Side-chain swaps in a nanobody against a Rhodococcus kroppenstedtii protein

The target was an unannotated protein from Rhodococcus kroppenstedtii, or possibly one domain of it.

Target sequence: MVEQSASGTFDLGVTERDGVVIVSVFGEVDLVTSHRLAATAIPAAVDAEAGLIIDATEVTFLSSSGLSVLLQAIGAVPAGARSAIVSTHPSVRRVITVSGLDTTIVTTPDVESALRAVRNPR

Starting nanobody (VHH), numbered sequentially along the chain: QVQLQESGGGLVQAGGSLRLSCAASGSNLDINTMDWDRQAPGKQRELVATIDSELNPAYADSVKGRFTISRDNAKNTVYLQMNSLKPEDTAVYYCNAFIKIGKFRYERYWGQGTQVTVSS

Folding the sequences together gives this model.
Amino acid sequence: MVEQSASGTFDLGVTERDGVVIVSVFGEVDLVTSHRLAATAIPAAVDAEAGLIIDATEVTFLSSSGLSVLLQAIGAVPAGARSAIVSTHPSVRRVITVSGLDTTIVTTPDVESALRAVRNPR
Amino acid sequence: QVQLQESGGGLVQAGGSLRLSCAASGSNLDINTMDWDRQAPGKQRELVATIDSELNPAYADSVKGRFTISRDNAKNTVYLQMNSLKPEDTAVYYCNAFIKIGKFRYERYWGQGTQVTVSS
Repeated sequence: MVEQSASGTFDLGVTERDGVVIVSVFGEVDLVTSHRLAATAIPAAVDAEAGLIIDATEVTFLSSSGLSVLLQAIGAVPAGARSAIVSTHPSVRRVITVSGLDTTIVTTPDVESALRAVRNPR
Repeated sequence: QVQLQESGGGLVQAGGSLRLSCAASGSNLDINTMDWDRQAPGKQRELVATIDSELNPAYADSVKGRFTISRDNAKNTVYLQMNSLKPEDTAVYYCNAFIKIGKFRYERYWGQGTQVTVSS
């Protein structure tokens, strides 16, 4: 088996915990990788009846096209379900802050906090 | 059992063309994206082109305008038409598909790779 390095700068995962859909994003989200992200995250969000978490912990760069895709995915979540974004990288948090996304969507420093935010009705 | 089978690689002179094909075997596959990645010797693997189930493509800047990705959903097959090839396009090209295998479970499947060599 040939040793596989992590796929260049970008990767995706989709899992769930207690029905909440978690889309994990790795590396750099630029124009071409945002298309791959959209093709995955938006359909997954459509089915996220218990909520959607976008785990951007390992994202190192987020373009405006990538941010637009995240917004589309969040908008696709079924009515009544909640969303959260996990981010830790300073450049990603700045994009979220400058765009104003943090005023409309819950942002958290870790997945456990995001799960509580998504599952805890008011 | 999902398997990806690539074909179409080979040796070509600079300025030439090649067409890669990759078919995903299996029944009732729910294929999200089909992609072509490449890896040149001593370099990291890079995404070259991707196409979603609605046939919307995207390309890395290094190949835009020269390469065309297409997909036949009925055959679960992806193609890469490579025109105006340059020596720097020399790499092993990998087909891969991101497939929904459960309500909330996706897996990426990779082909074995096909060598493309562009001579000057």

Every judgment of binding here came from assessing the interface in a predicted structure, and nothing was measured.

1. After F98K, the predicted affinity for the target was lower than that of the starting design, which served as the first reference. The swap replaced an aromatic ring in the binder's CDR3 with a flexible, positively charged chain. Neither version could be placed reliably on the target, so there were no trustworthy contacts to explain the difference. Phe98 stayed.

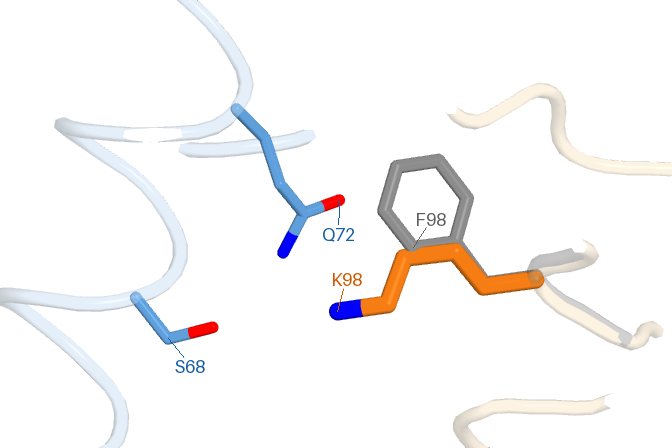
F98K, with the old binder laid onto the new pose, the old side chain in gray, the new one in orange, and target Ser68 and Gln72 in blue. The close-ups each come from a single predicted structure, whose polar contacts are dashed; the text follows the consensus of the predictions, so the two can differ.

2. The thing to know about G102A is that it strengthened the modelled interaction with the target. The binder now took up a well-defined position, although Ala102 in CDR3 made no consistent contact of its own. Alanine permits fewer backbone shapes than glycine, so the benefit may have come from steadying the loop. This candidate became the reference.

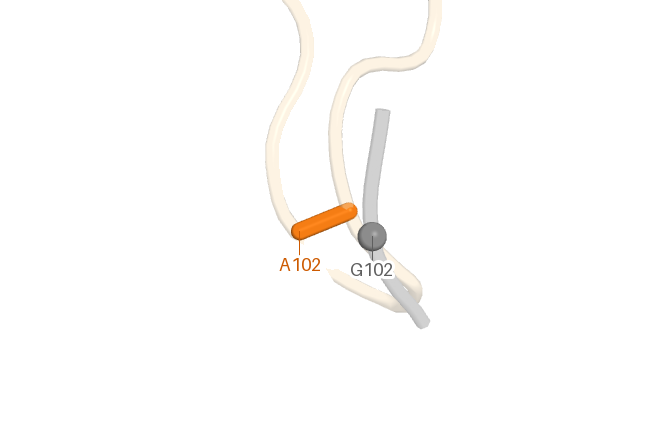
G102A, with no target residue near enough to be drawn.

3. Predicted binding of the target after S53A remained comparable to that of the reference. Neither serine nor alanine at this CDR2 position stayed in touch with the target. Elsewhere, a hydrogen bond between the backbones of binder Phe104 and target Thr15 disappeared without evident cost. The serine hydroxyl seemed dispensable, but removing it offered no advantage and the swap was not kept.

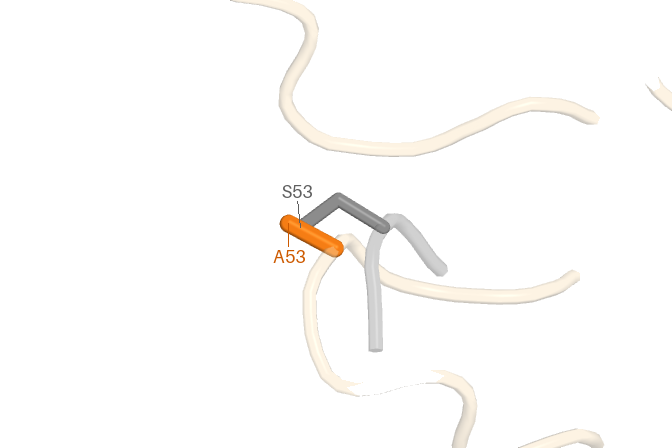
S53A, with no target residue within drawing range.

4. Taken alone, the Y106H candidate was predicted to bind less tightly than the reference. Tyr106 in CDR3 had rested against Val14, on a strand of the target, and with histidine in its place the binder's position became uncertain. Histidine is smaller and more polar than tyrosine, and it probably made a poorer partner for the nonpolar valine. Tyr106 was retained.

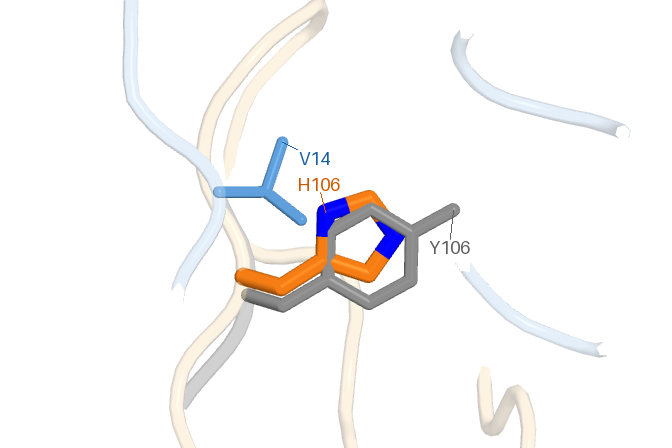
Y106H, shown with target Val14.

5. The computation for N56I gave essentially unaltered binding to the target. Asn56 in CDR2 had made no lasting contact, whereas Ile56 lay against target His35 and formed a backbone hydrogen bond to it. Binder Thr50 also came to rest on that histidine, and binder Asp52 hydrogen-bonded to it. A busier interface is not always a better one: these contacts brought no net gain, and the reference kept Asn56.

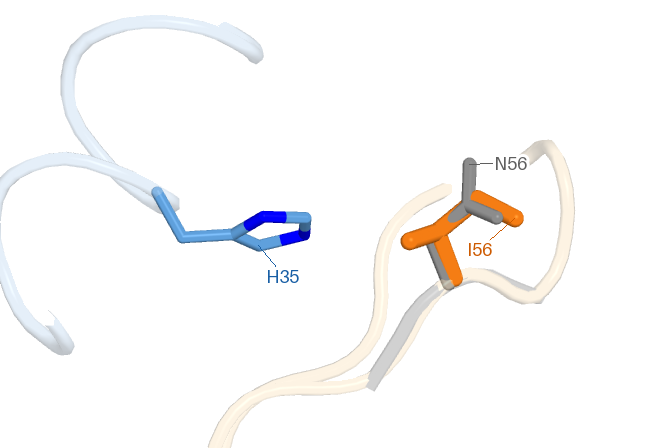
N56I, shown with target His35.

6. After N56H, the expected affinity for the target was about the same. Like the asparagine it replaced, the binder's His56 found no regular partner on the target. An amide, a branched hydrocarbon and an imidazole ring had now performed alike here, which suggested that this side chain mattered little. The swap was set aside.

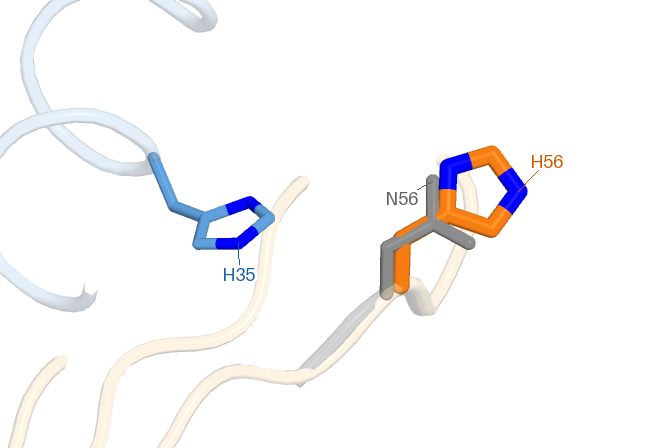
N56H, shown with target His35.

7. The main point about R108S is that it greatly strengthened the predicted interaction. Arg108 in CDR3 had formed a salt bridge with target Asp11, but it had also pressed against target Arg36, putting like charges close together. Ser108 only grazed those residues. Target Arg36 lost its contact with binder Leu47, but gained a hydrogen bond from binder Thr33 and packing from both that threonine and binder Phe98. Relieving the repulsion and crowding around the target's arginine was probably worth much more than the lost salt bridge. This candidate, carrying G102A and R108S, became the reference.

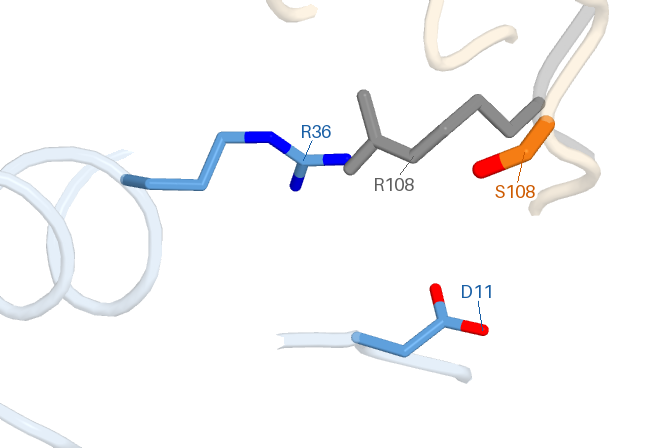
R108S, shown with target Asp11 and Arg36.

8. Modelled binding of the target after S108V deteriorated sharply. The binder's Ser108 had made only glancing contact with target Asp11 and Arg36, yet with valine there the complex had no dependable arrangement. Valine is uncharged, so the absence of a positive charge could not fully explain serine's advantage. Considered together, arginine, serine and valine suggested a need for something small and polar, perhaps because of limited room or the shape of the loop. Ser108 stayed.

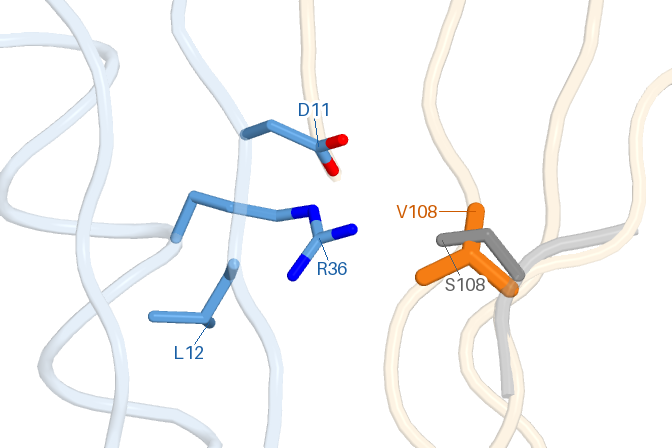
S108V, with the variant laid onto the earlier design's pose and target Asp11, Leu12 and Arg36 drawn.

9. On its own, D35E gave a candidate expected to bind far less tightly than the reference. Asp35 in the binder's CDR1 had formed a salt bridge with target Arg36, and after the swap the binder could no longer be placed with any certainty. Glutamate keeps the negative charge but carries it one methylene group farther out. The site therefore seemed to depend on exact reach, a reminder that a conservative swap can still be disruptive. Asp35 was retained.

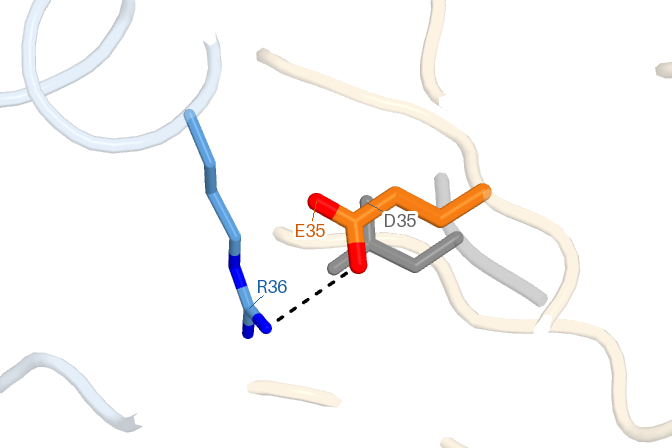
D35E, shown with target Arg36.

10. The computed result for F104H was tighter binding to the target. Phe104 in CDR3 had packed against target Glu16, Val21 and Asp47, with a backbone-to-backbone hydrogen bond to target Thr15. His104 gave up that bond, kept the packing, and added hydrogen bonds to Glu16 and the backbone of Asp47. Elsewhere, binder Lys100 gained a salt bridge with target Asp47, binder Phe98 reached target Val14, and binder Leu47 regained its contact with target Arg36. A ring that can both pack and hydrogen-bond plausibly suited this acidic patch better than a purely nonpolar one. F104H joined the earlier accepted swaps in the new reference.

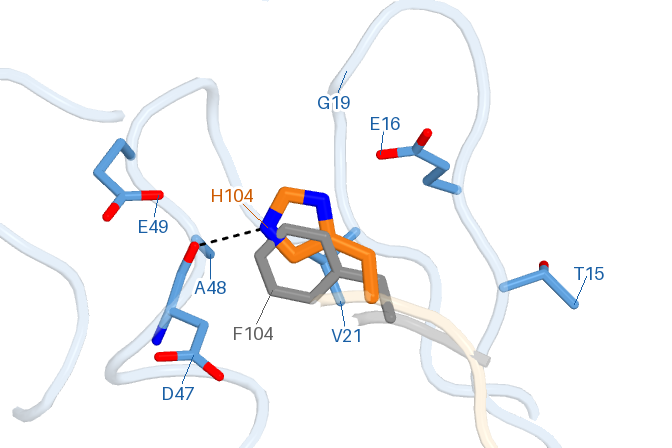
F104H, shown with target residues including Thr15, Glu16, Val21 and Asp47.

11. After H104Y, the predicted affinity for the target was lower. The binder's Tyr104 still lay against target Glu16, Val21 and Asp47 and still bonded to the Asp47 backbone, but the hydrogen bond to Glu16 was gone. Next door, binder Lys103 lost both its packing against target Asp47 and its salt bridge with target Glu49. Of the three rings tried, only histidine hydrogen-bonded to Glu16, perhaps because its compact shape put a donor in the right place. His104 stayed.

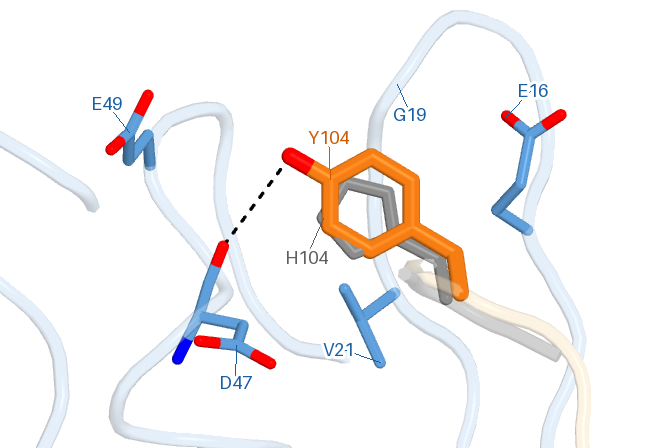
H104Y, shown with target Glu16, Gly19, Val21, Asp47 and Glu49.

12. The thing to note about T33L is that it greatly weakened the modelled interaction. Thr33 in the binder's CDR1 had both packed against target Arg36 and hydrogen-bonded to it. Leucine kept the packing and extended it to target Ala39, but had no hydroxyl for the bond, and binder Phe98 lost its contact with Arg36. New packing of binder Asp35 against target Arg36 and of binder Arg45 against target Ala6 did not compensate, nor did a backbone hydrogen bond from binder Asn56 to target His35. The larger, nonpolar side chain probably upset a close fit around the target's arginine, and the swap was dropped.

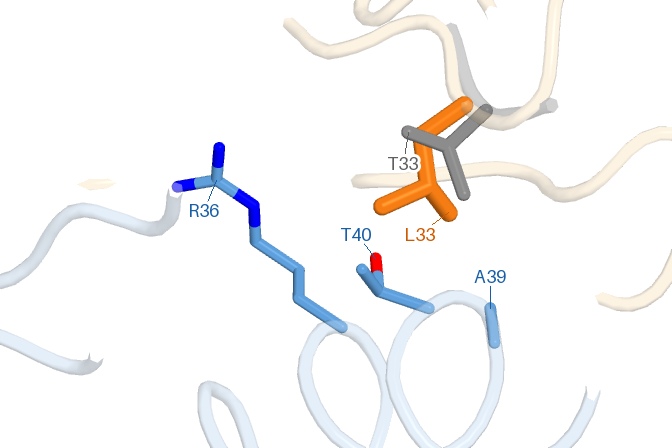
T33L, shown with target Arg36, Ala39 and Thr40.

13. Computed binding of the target after Y59N remained comparable. Tyr59 in CDR2 had only brushed target Val32, and asparagine did the same. Losing the aromatic ring had no clear cost, which suggested that it had contributed little to the interface. The reference was unchanged.

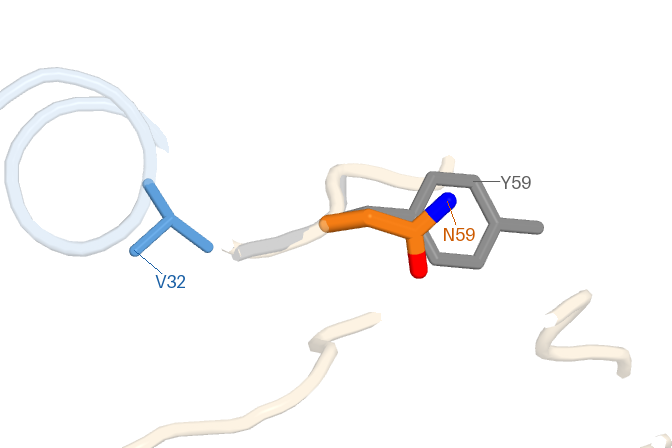
Y59N, shown with target Val32.

14. Taken by itself, the K103F candidate was predicted to hold the target less tightly than the reference. Lys103 in CDR3 had lain against target Asp47 while forming a salt bridge with target Glu49. Phenylalanine preserved the first contact but could not make the second, and binder His104 also lost its packing against Asp47. This acidic part of the target appeared to reward a positive charge more than added nonpolar surface. Lys103 was kept.

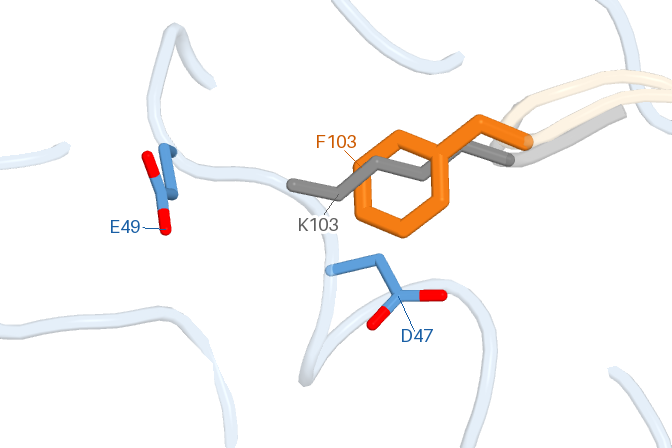
K103F, shown with target Asp47 and Glu49.

15. The calculation for R105G gave much weaker binding to the target. Direct contacts did not explain it, since arginine and glycine at this CDR3 position both scarcely reached target Val14. The losses fell on the neighbors: binder Lys103 no longer packed against target Asp47, nor binder Tyr106 against target Thr40. Glycine may have loosened the stretch of loop that presented those side chains. Arg105 stayed.

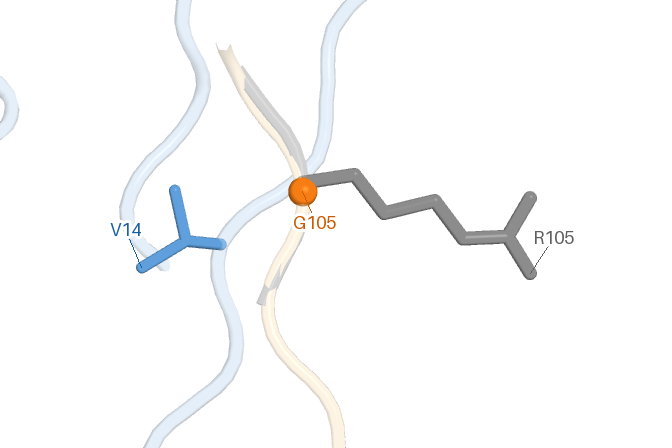
R105G, shown with target Val14.

16. After Y59W, the modelled affinity for the target was about the same. Despite its larger ring system, the binder's Trp59 made only the marginal contact with target Val32 that tyrosine had made. With smaller and larger replacements both tolerated, the position seemed to lie at the fringe of the interface. The swap was not carried forward.

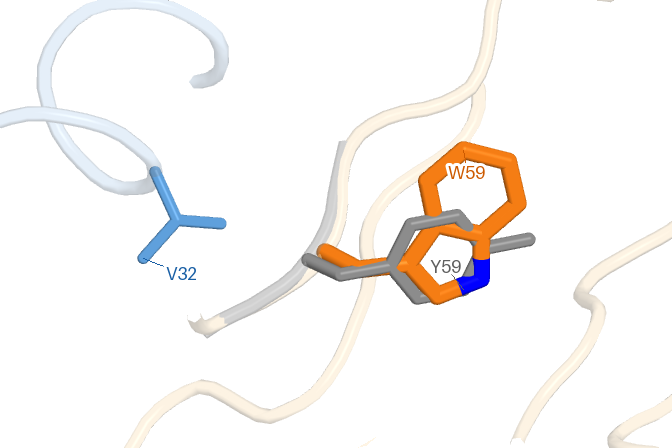
Y59W, shown with target Val32.

The best design overall was candidate 10, which combined G102A, R108S and F104H. It was predicted to bind far better than the starting nanobody, and its interface was modelled with confidence.

Final sequence: QVQLQESGGGLVQAGGSLRLSCAASGSNLDINTMDWDRQAPGKQRELVATIDSELNPAYADSVKGRFTISRDNAKNTVYLQMNSLKPEDTAVYYCNAFIKIAKHRYESYWGQGTQVTVSS

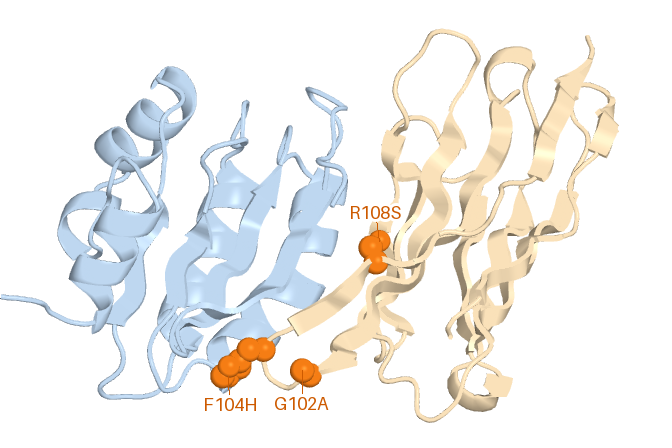
The whole final complex, with the target in pale blue, the binder in pale orange, and the side chains that differ from the start as orange spheres.

The predictions favored a binder that fitted closely around Arg36 on the target's helix. Binder Asp35 supplied a short acidic partner, Thr33 a small hydrogen-bonding one, and Leu47, Thr50 and Phe98 the surrounding packing. A small, neutral, polar serine did best at nearby binder position 108. Along the same helix, binder Asn32 hydrogen-bonded to target Thr40 and the backbone of Ala39, binder Leu47 also covered target Val32 and Thr33, and binder Ala58 met target His35.

They also favored a CDR3 with aromatic rings against the target's strand, and polar or positive groups against its acidic patch. Binder Phe98 lay across target Leu12, Gly13 and Val14, binder Tyr106 packed against Val14 and paired with its backbone, and both touched target Thr40. Binder His104 hydrogen-bonded to target Glu16, while binder Lys100 and Lys103 formed salt bridges with target Asp47 and Glu49, respectively. From the binder's framework, Gln44 bonded to the backbone of target Ser7 and Arg45 rested on target Thr9. Those two positions, like binder positions 32, 47, 50, 58 and 100, were never swapped, so their preferences remained untested.

Binder positions 53, 56 and 59 tolerated the swaps tried but offered no gain. The predictions argued against arginine or valine at 108, a longer acid at 35, a bulky nonpolar residue at 33, lysine at 98, histidine at 106, a larger ring at 104 and loss of the positive charge at 103. They also disfavored glycine at 102 and 105, where a side chain seemed to support the loop even with little or no contact with the target.